Side-chain swaps in a minibinder against PsbP

The starting design is a helical, 70-residue minibinder modelled with its second and third helices against PsbP from Cyanophyceae. All structures and binding effects described here come from computation rather than measurement.

Target sequence: MKDIPRWVKGSVPLALLGGLAIAATLVPTPTPPEKEPQPEEIVLTLPPPPANLPLPTQDRLISEDGQIAITLPSGWVKDDELNDRAQLEASNRAEQMYLIVLTQPKAEFRGMQRETYAEITRGYLTRRLEKSEVSGPTPVSQVGGNPAVQYQVRGSLNNIDVLYLHTVVETPTRFAQILAWTPPADFEKNQPTLQQVIQSFQEQQAGS

Starting design: NEVIEKFYELYAAGNFTSQQVKDLIEEAIEALEKAKKEGRTEEAAQLFEVLRQLMIMLEIAKEREAAAAQ

The predicted pose of the binder on its target:
């Protein structure tokens, strides 16, 4: 693995921001900002799947400490190259979809509101992006039965445009940041799948 | 504001512990909520930025302490 530049270590703590820079840099190809329309073909567009169907053949990805998990749809795999601080990392690189989960114990932030935690952590993301734009909140207010708040954050890193779904979930014991991203040009296509993986997040009891 | 003064002292010292940072985080959250409730908008914005920095400092202190415990 390549060493982290000294300016990154001296200017910004890696624990909260390192994954955003690494993830954006690790996108394998620059995403075109827009594509020209494809010639129309006589092909029926598949409707989005009904929201109440189980995910197709699926793997659970469980954190090393056993406390949190997500469910990976077809084409998604564990991805160890996204963020050294994340407890869960997964991607579908063929479709340019990426997701990480970072958590912090709520006991370290007694009295903090979920919305304040979300605003602070969203600020770490926007400070790393050029020309960032924040949109939301989205209609997402729960994940896995836990209160949540979600915003869209669009911007660029090294001239590569990226759109993030930044979701903060408040579990009984933790604040969880779920960062899911894709090129803005692919967002309409990819959002249902990104939201499906986000919504699969669960806190588990260790040792059960 | 006492929280902001304590923040600068802790930041300048540079050798802060995770417990010192956690204690100041708790004070900063309380002060932020009070400033918001009392309509002190500029103070609330300052305390928000202090809290943002303290959360970074907490992770730094935890990393230092984990390395030292090896």
């Amino acid at each position: 693995m390549k060493d982290i530049p000294r300016w990154v270590k001296g200017s910004v703590p890696l624990a909260l921001l390192g994954g955003l820079a690494i993830a954006a840099t690790l996108v394998p190809t620059p995403t075109p900002p827009e594509k020209e329309p494809q010639p129309e073909e006589i092909v029926l567009t598949l409707p989005p799947p009904p929201a109440n169907l189980p995910l197709p053949t699926q793997d659970r990805l469980i954190s090393e400490d056993g406390q949190i998990a997500i469910t990976l749809p077809s084409g998604w795999v564990k991805d160890d190259e996204l963020n050294d601080r994340a407890q869960l990392e997964a991607s579908n690189r063929a479709e340019q979809m990426y997701l990480i989960v970072l958590t912090q114990p709520k006991a370290e932030f007694r009295g903090m509101q979920r919305e304040t935690y979300a605003e602070i952590t969203r600020g770490y993301l926007t400070r790393r992006l050029e020309k960032s734009e924040v949109s939301g909140p989205t209609p997402v207010s729960q994940v896995g039965g836990n209160p949540a708040v979600q915003y869209q954050v669009r911007g660029s890193l090294n001239n590569i445009d990226v759109l993030y779904l930044h979701t903060v979930v408040e579990t009984p014991t933790r604040f969880a940041q779920i960062l899911a991203w894709t090129p803005p040009a692919d967002f309409e296509k990819n959002q249902p799948t990104l939201q499906q993986v986000i919504q699969s997040f669960q806190e588990q009891q260790a040792g059960s | 504001n006492e929280v902001i003064e304590k923040f600068y002292e802790l930041y300048a010292a540079g050798n802060f512990t995770s417990q010192q940072v956690k204690d100041l985080i708790e004070e900063a959250i309380e002060a932020l909520e009070k400033a918001k409730k009392e309509g002190r908008t500029e103070e609330a914005a300052q305390l928000f930025e202090v809290l943002r920095q303290l959360m970074i400092m907490l992770e730094i202190a935890k990393e230092r302490e984990a390395a030292a415990a090896q």

Binder residues I25, I29, L51, M55 and L58 cover a hydrophobic patch formed by target F109, M112, Y117 and I120. Around it, salt bridges reach target R85, E108, R110 and R127. Each variant makes one swap in the template, meaning the best binder so far, and is compared with it.

The first swap, L51Y, replaces a helix 3 leucine resting against target M112 and I120. The variant is predicted to underperform the template by a wide margin. It cannot be placed reliably on the target, possibly because tyrosine is too bulky for this site.

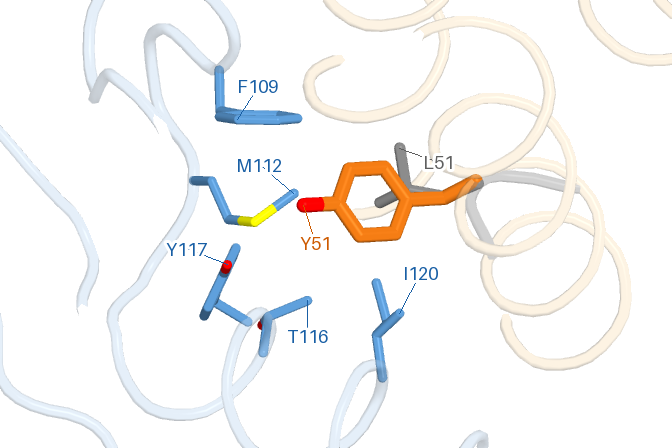
L51Y is overlaid on the template's pose near target M112 and I120, with the old side chain gray, the new one orange and target residues blue. Each close-up shows one of several predicted models, with close polar atoms joined by dashes; a bond that most other predictions lack is treated as absent in the text.

In helix 2, I25Y changes an isoleucine that lies against target F109. We would expect weaker binding than the template's. The tyrosine touches target F109 and M112 and hydrogen-bonds to the backbone of F109 and R110, but the binder shifts and its K22, I29 and L51 each lose a contact. Accommodating the ring seems to cost more than it returns.

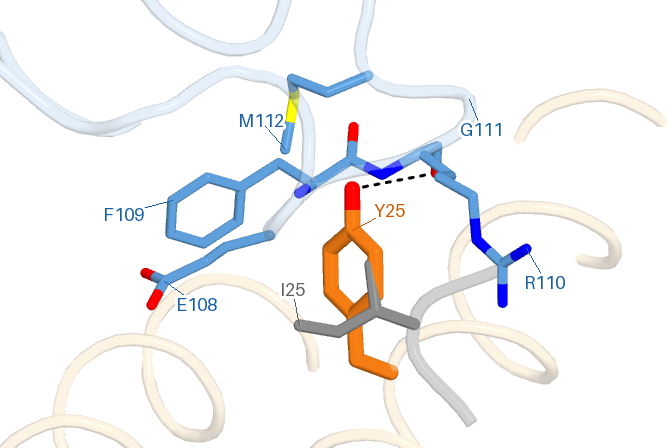
I25Y is shown with target F109, R110 and M112.

E26D shortens a helix 2 glutamate that forms a salt bridge with target R110. With this swap, the modelled complex is about as tight as before. The pose shifts and aspartate only grazes R110, while binder K36 gains a hydrogen bond to target T116 that may compensate. The template keeps E26.

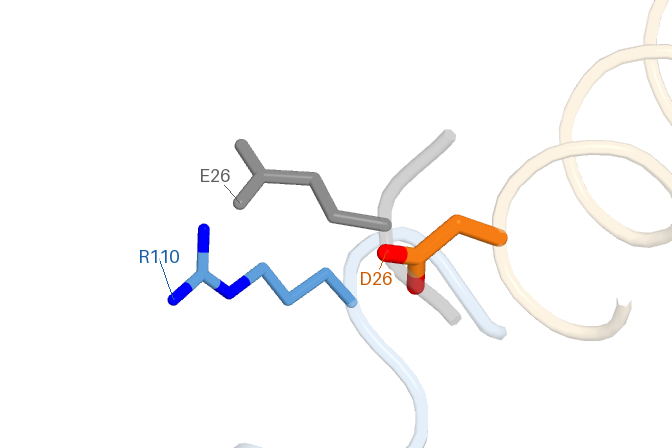
E26D is shown with target R110.

M55L alters the helix 3 methionine nestled among target F109, Y117 and I120. The swap is predicted to reduce affinity sharply. No dependable pose emerges. Both residues are hydrophobic, so the site probably needs the reach and flexibility of methionine's unbranched chain.

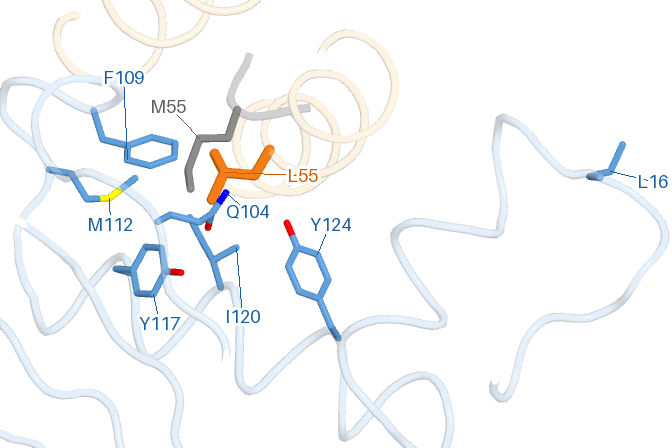
M55L is shown among target F109, Y117 and I120.

I25H puts histidine in place of the isoleucine beside target F109. In the prediction, this binder falls far short of the template. Its placement is uncertain, but together with I25Y it suggests that an aliphatic side chain suits this spot better than a ring bearing polar atoms.

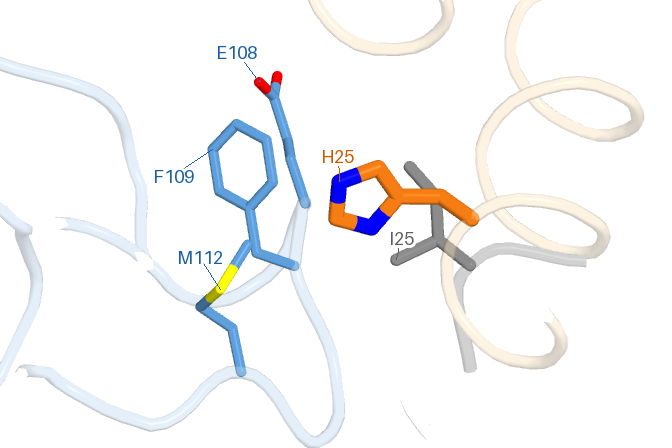
I25H is shown with target E108, F109 and M112.

E59K reverses a charge in helix 3, where glutamate touches target L16, hydrogen-bonds to Q104 and sits near the like-charged E108. Expected binding is much weaker than the template's. The binder moves, and the lysine lies against target R85, where repulsion between positive charges is a likely penalty.

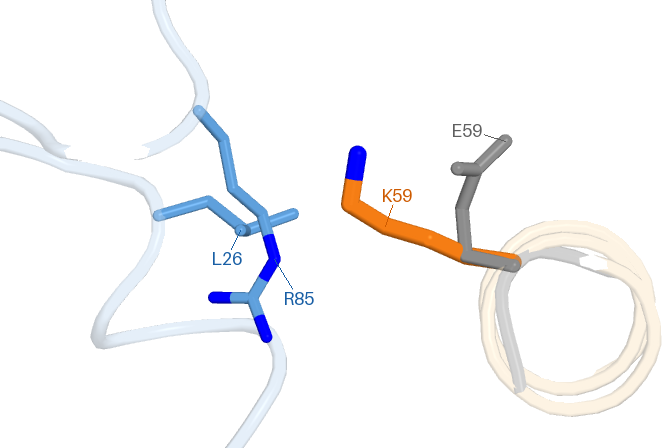
E59K is shown near target L26 and R85, with the old binder overlaid on the new pose.

L51F gives an aromatic ring to the position that contacts target M112 and I120. The computed complex is far weaker. As with tyrosine, there is no trustworthy pose. Since phenylalanine lacks the hydroxyl, ring size or shape is the likelier problem in both variants.

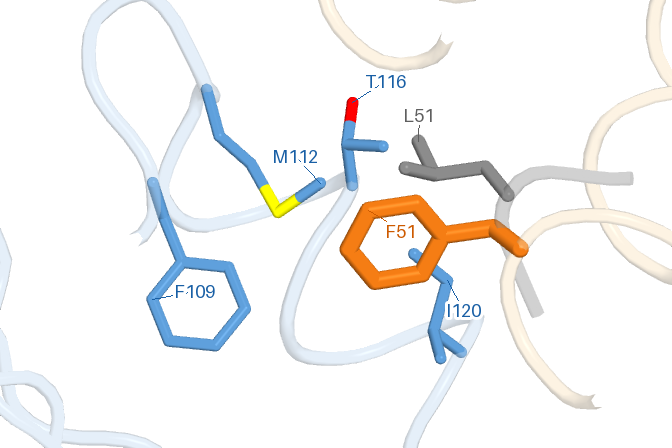
L51F is shown with target F109, M112, T116 and I120.

E49D trims the helix 3 glutamate paired with target R127. The prediction is affinity-neutral, and the template stands. The pose shifts and aspartate finds no lasting partner, suggesting that this salt bridge contributes little.

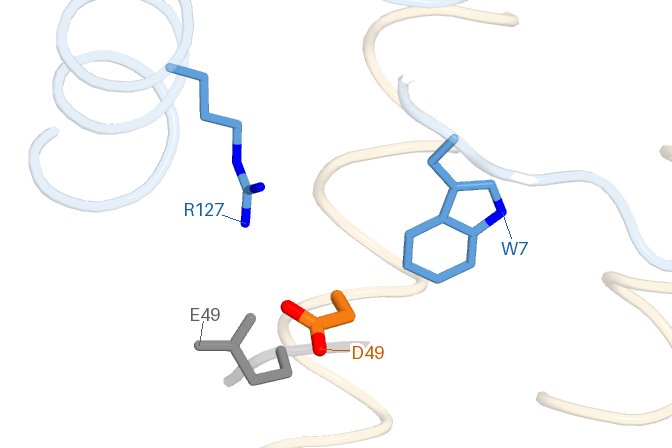
E49D is shown with target W7 and R127.

E59S substitutes a small, neutral residue for the glutamate that meets target L16 and Q104. This binder is predicted to perform like the template and is not carried forward. Serine keeps the L16 contact without the hydrogen bond, and binder I56 gains contact with target V12. The acid thus appears dispensable, which points to the lysine itself as the trouble in E59K.

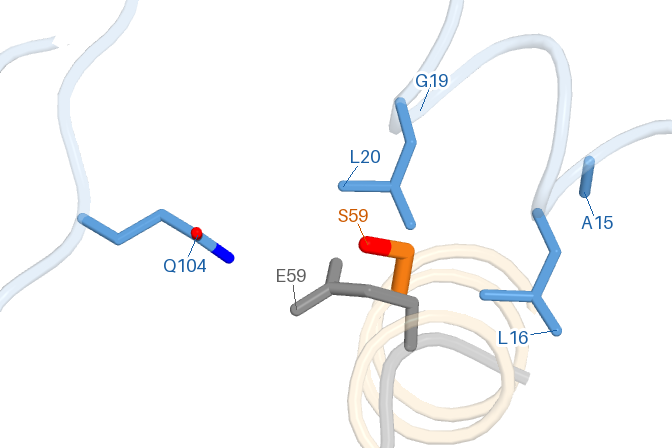
E59S is shown with target L16, L20 and Q104.

F48N replaces a helix 3 phenylalanine lying across target E119 and I120. We would expect this variant to bind less strongly than the template. Asparagine hardly reaches either residue. Binder E33 and K36 gain hydrogen bonds to target T116, but these apparently do not repay the lost nonpolar packing.

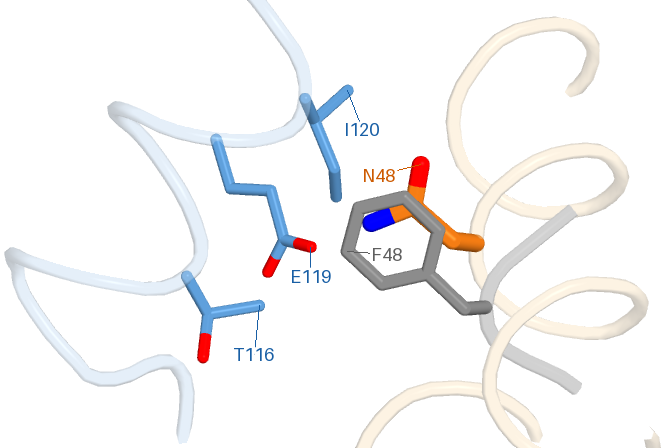
F48N is shown with target T116, E119 and I120.

K22I exchanges a helix 2 lysine that both leans on target E108 and forms a salt bridge with it. The predicted complex is tighter, and this variant becomes the template. Isoleucine still touches E108, and binder E26 now nestles against target R110. An exposed salt bridge competes with water, so a less flexible, nonpolar contact may be worth more here.

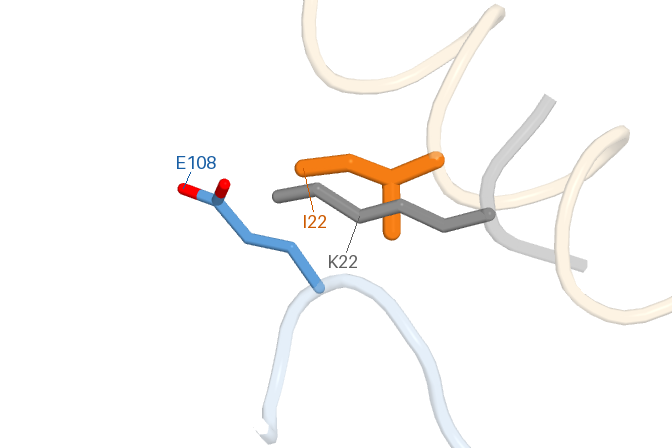
K22I is shown with target E108.

In helix 1, Y8E replaces a tyrosine that touches target P5. The swap is computed to enhance affinity and joins K22I in the template. The pose shifts, and glutamate has no persistent contact with the target, so the contacts do not explain the gain.

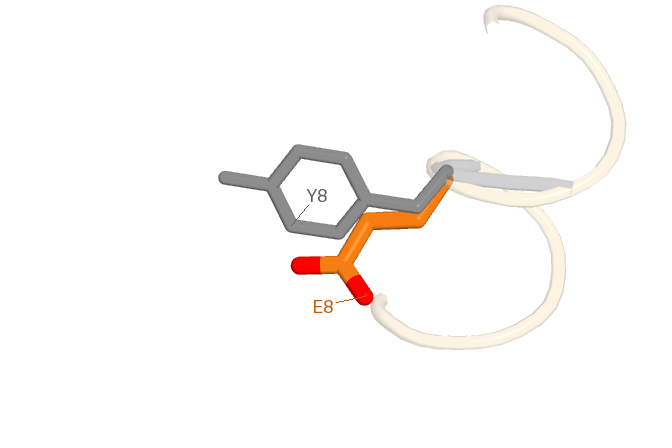
Y8E is shown with the old binder overlaid on the new pose and no target residue near enough to draw.

I29W enlarges a helix 2 residue that meets target F109, G111 and M112. The variant is predicted to trail the template badly. Tryptophan spreads over target G111, M112, Q113 and T116 and hydrogen-bonds to the G111 backbone. Binder E49 gains contact with target V8, while binder L51 parts from target I120. Despite the added contacts, the ring may be too large to sit comfortably against this loop.

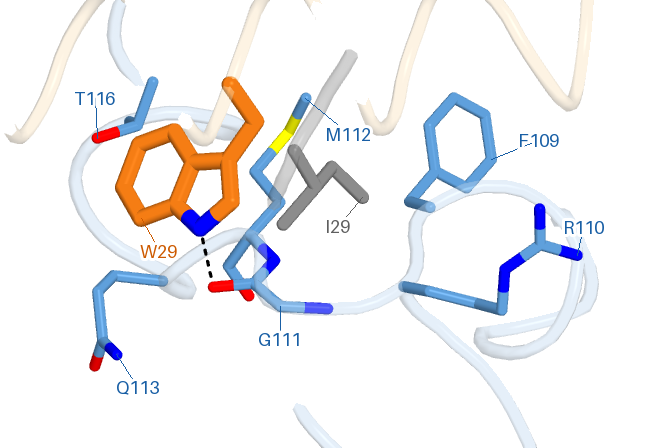
I29W is shown with target G111, M112, Q113 and T116.

R52I changes a helix 3 arginine that runs along target I120, Y124 and the like-charged R127, hydrogen-bonding to the Y124 backbone. Binding is expected to be much weaker than the template's. Isoleucine retains only the packing against Y124. In the shifted pose, binder L51 and L58 lose target M112 and F109, respectively, although new salt bridges form to target R110 and E119. Arginine's length and hydrogen bond probably hold the helix in position.

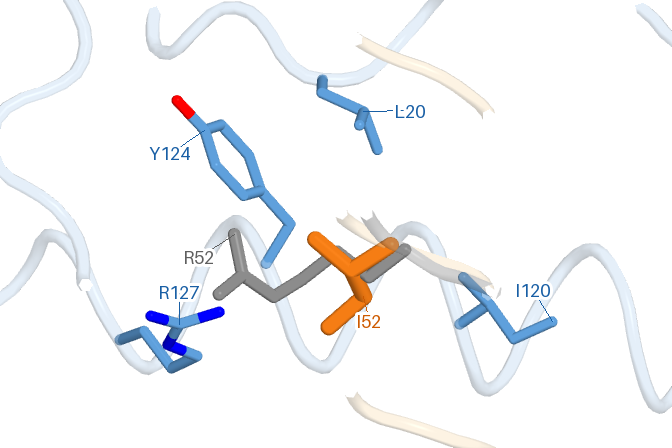
R52I is shown near target I120, Y124 and R127, with the old binder overlaid on the new pose.

Q53T replaces a helix 3 glutamine that just brushes target L17. Modelled binding is essentially no different, so the template is unchanged. Threonine settles against L17 while binder I56 loses contact with that residue, plausibly an even trade.

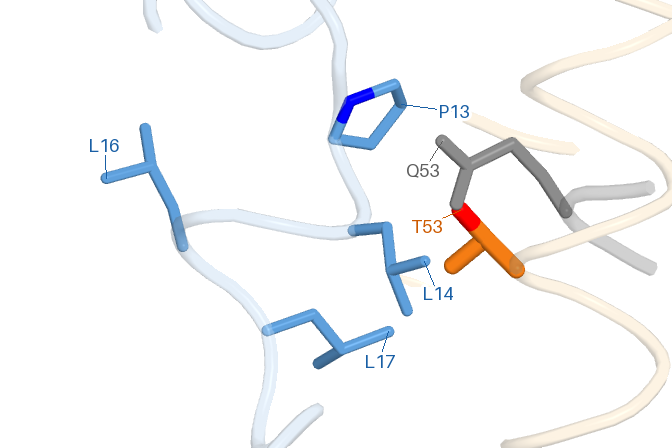
Q53T is shown with target P13, L16 and L17.

Y11K alters a helix 1 tyrosine resting on target L16. The swap is predicted to be affinity-neutral and is not kept. The binder shifts and lysine only skims target I4 and P5, suggesting that the tyrosine's contact is not essential.

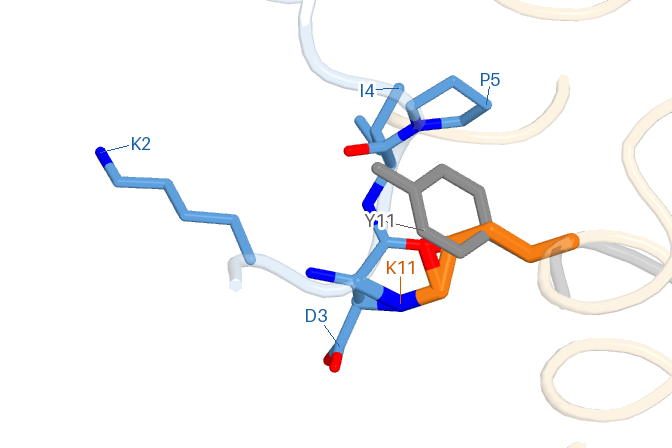
Y11K is shown near target I4 and P5, with the old binder overlaid on the new pose.

I29S shrinks the isoleucine facing target F109, G111 and M112. This binder is predicted to outperform the template and replaces it. Serine still touches G111 and M112, binder M55 gains contact with target M112, and binder D23 forms a salt bridge with target R110. Binder E49 and L51 lose target R127 and I120, respectively. Read alongside I29W, this suggests that a small residue lets helix 2 sit better against the loop.

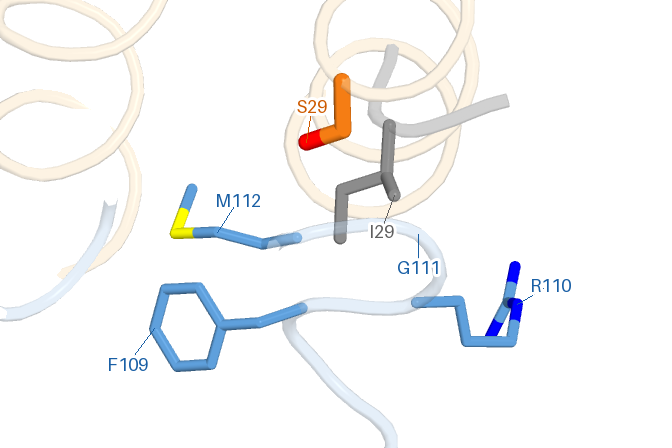
I29S is shown with target F109, R110, G111 and M112.

The best design overall combines K22I, Y8E and I29S. It is predicted to bind far better than the starting design, and its interface is modelled with confidence.

Final design: NEVIEKFEELYAAGNFTSQQVIDLIEEASEALEKAKKEGRTEEAAQLFEVLRQLMIMLEIAKEREAAAAQ

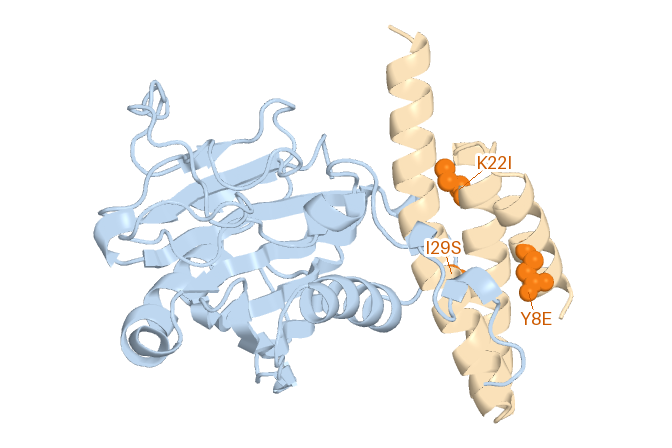
The final complex is shown with the target pale blue, the binder pale orange and the side chains that differ from the start as orange spheres.

Against this target, the predictions favor a closely fitted hydrophobic center. Binder I25, L51 and M55, accompanied by the untested L58, cover the patch around target F109, M112 and I120, with aliphatic chains preferred at 25 and 51 and methionine at 55. Beside them, they favor an aromatic residue at binder position 48 and an arginine at 52 that reaches the backbone of target Y124.

At the edges, the predicted preferences are isoleucine at binder position 22, a small serine at 29 and, for reasons that remain unclear, glutamate at 8. Binder positions 11, 26, 49 and 53 tolerate the swaps tried, and 59 accepts serine. The changes the predictions discourage are rings at 25, 29 or 51, shorter replacements at 48, 52 or 55, and a positive charge at 59 near target R85.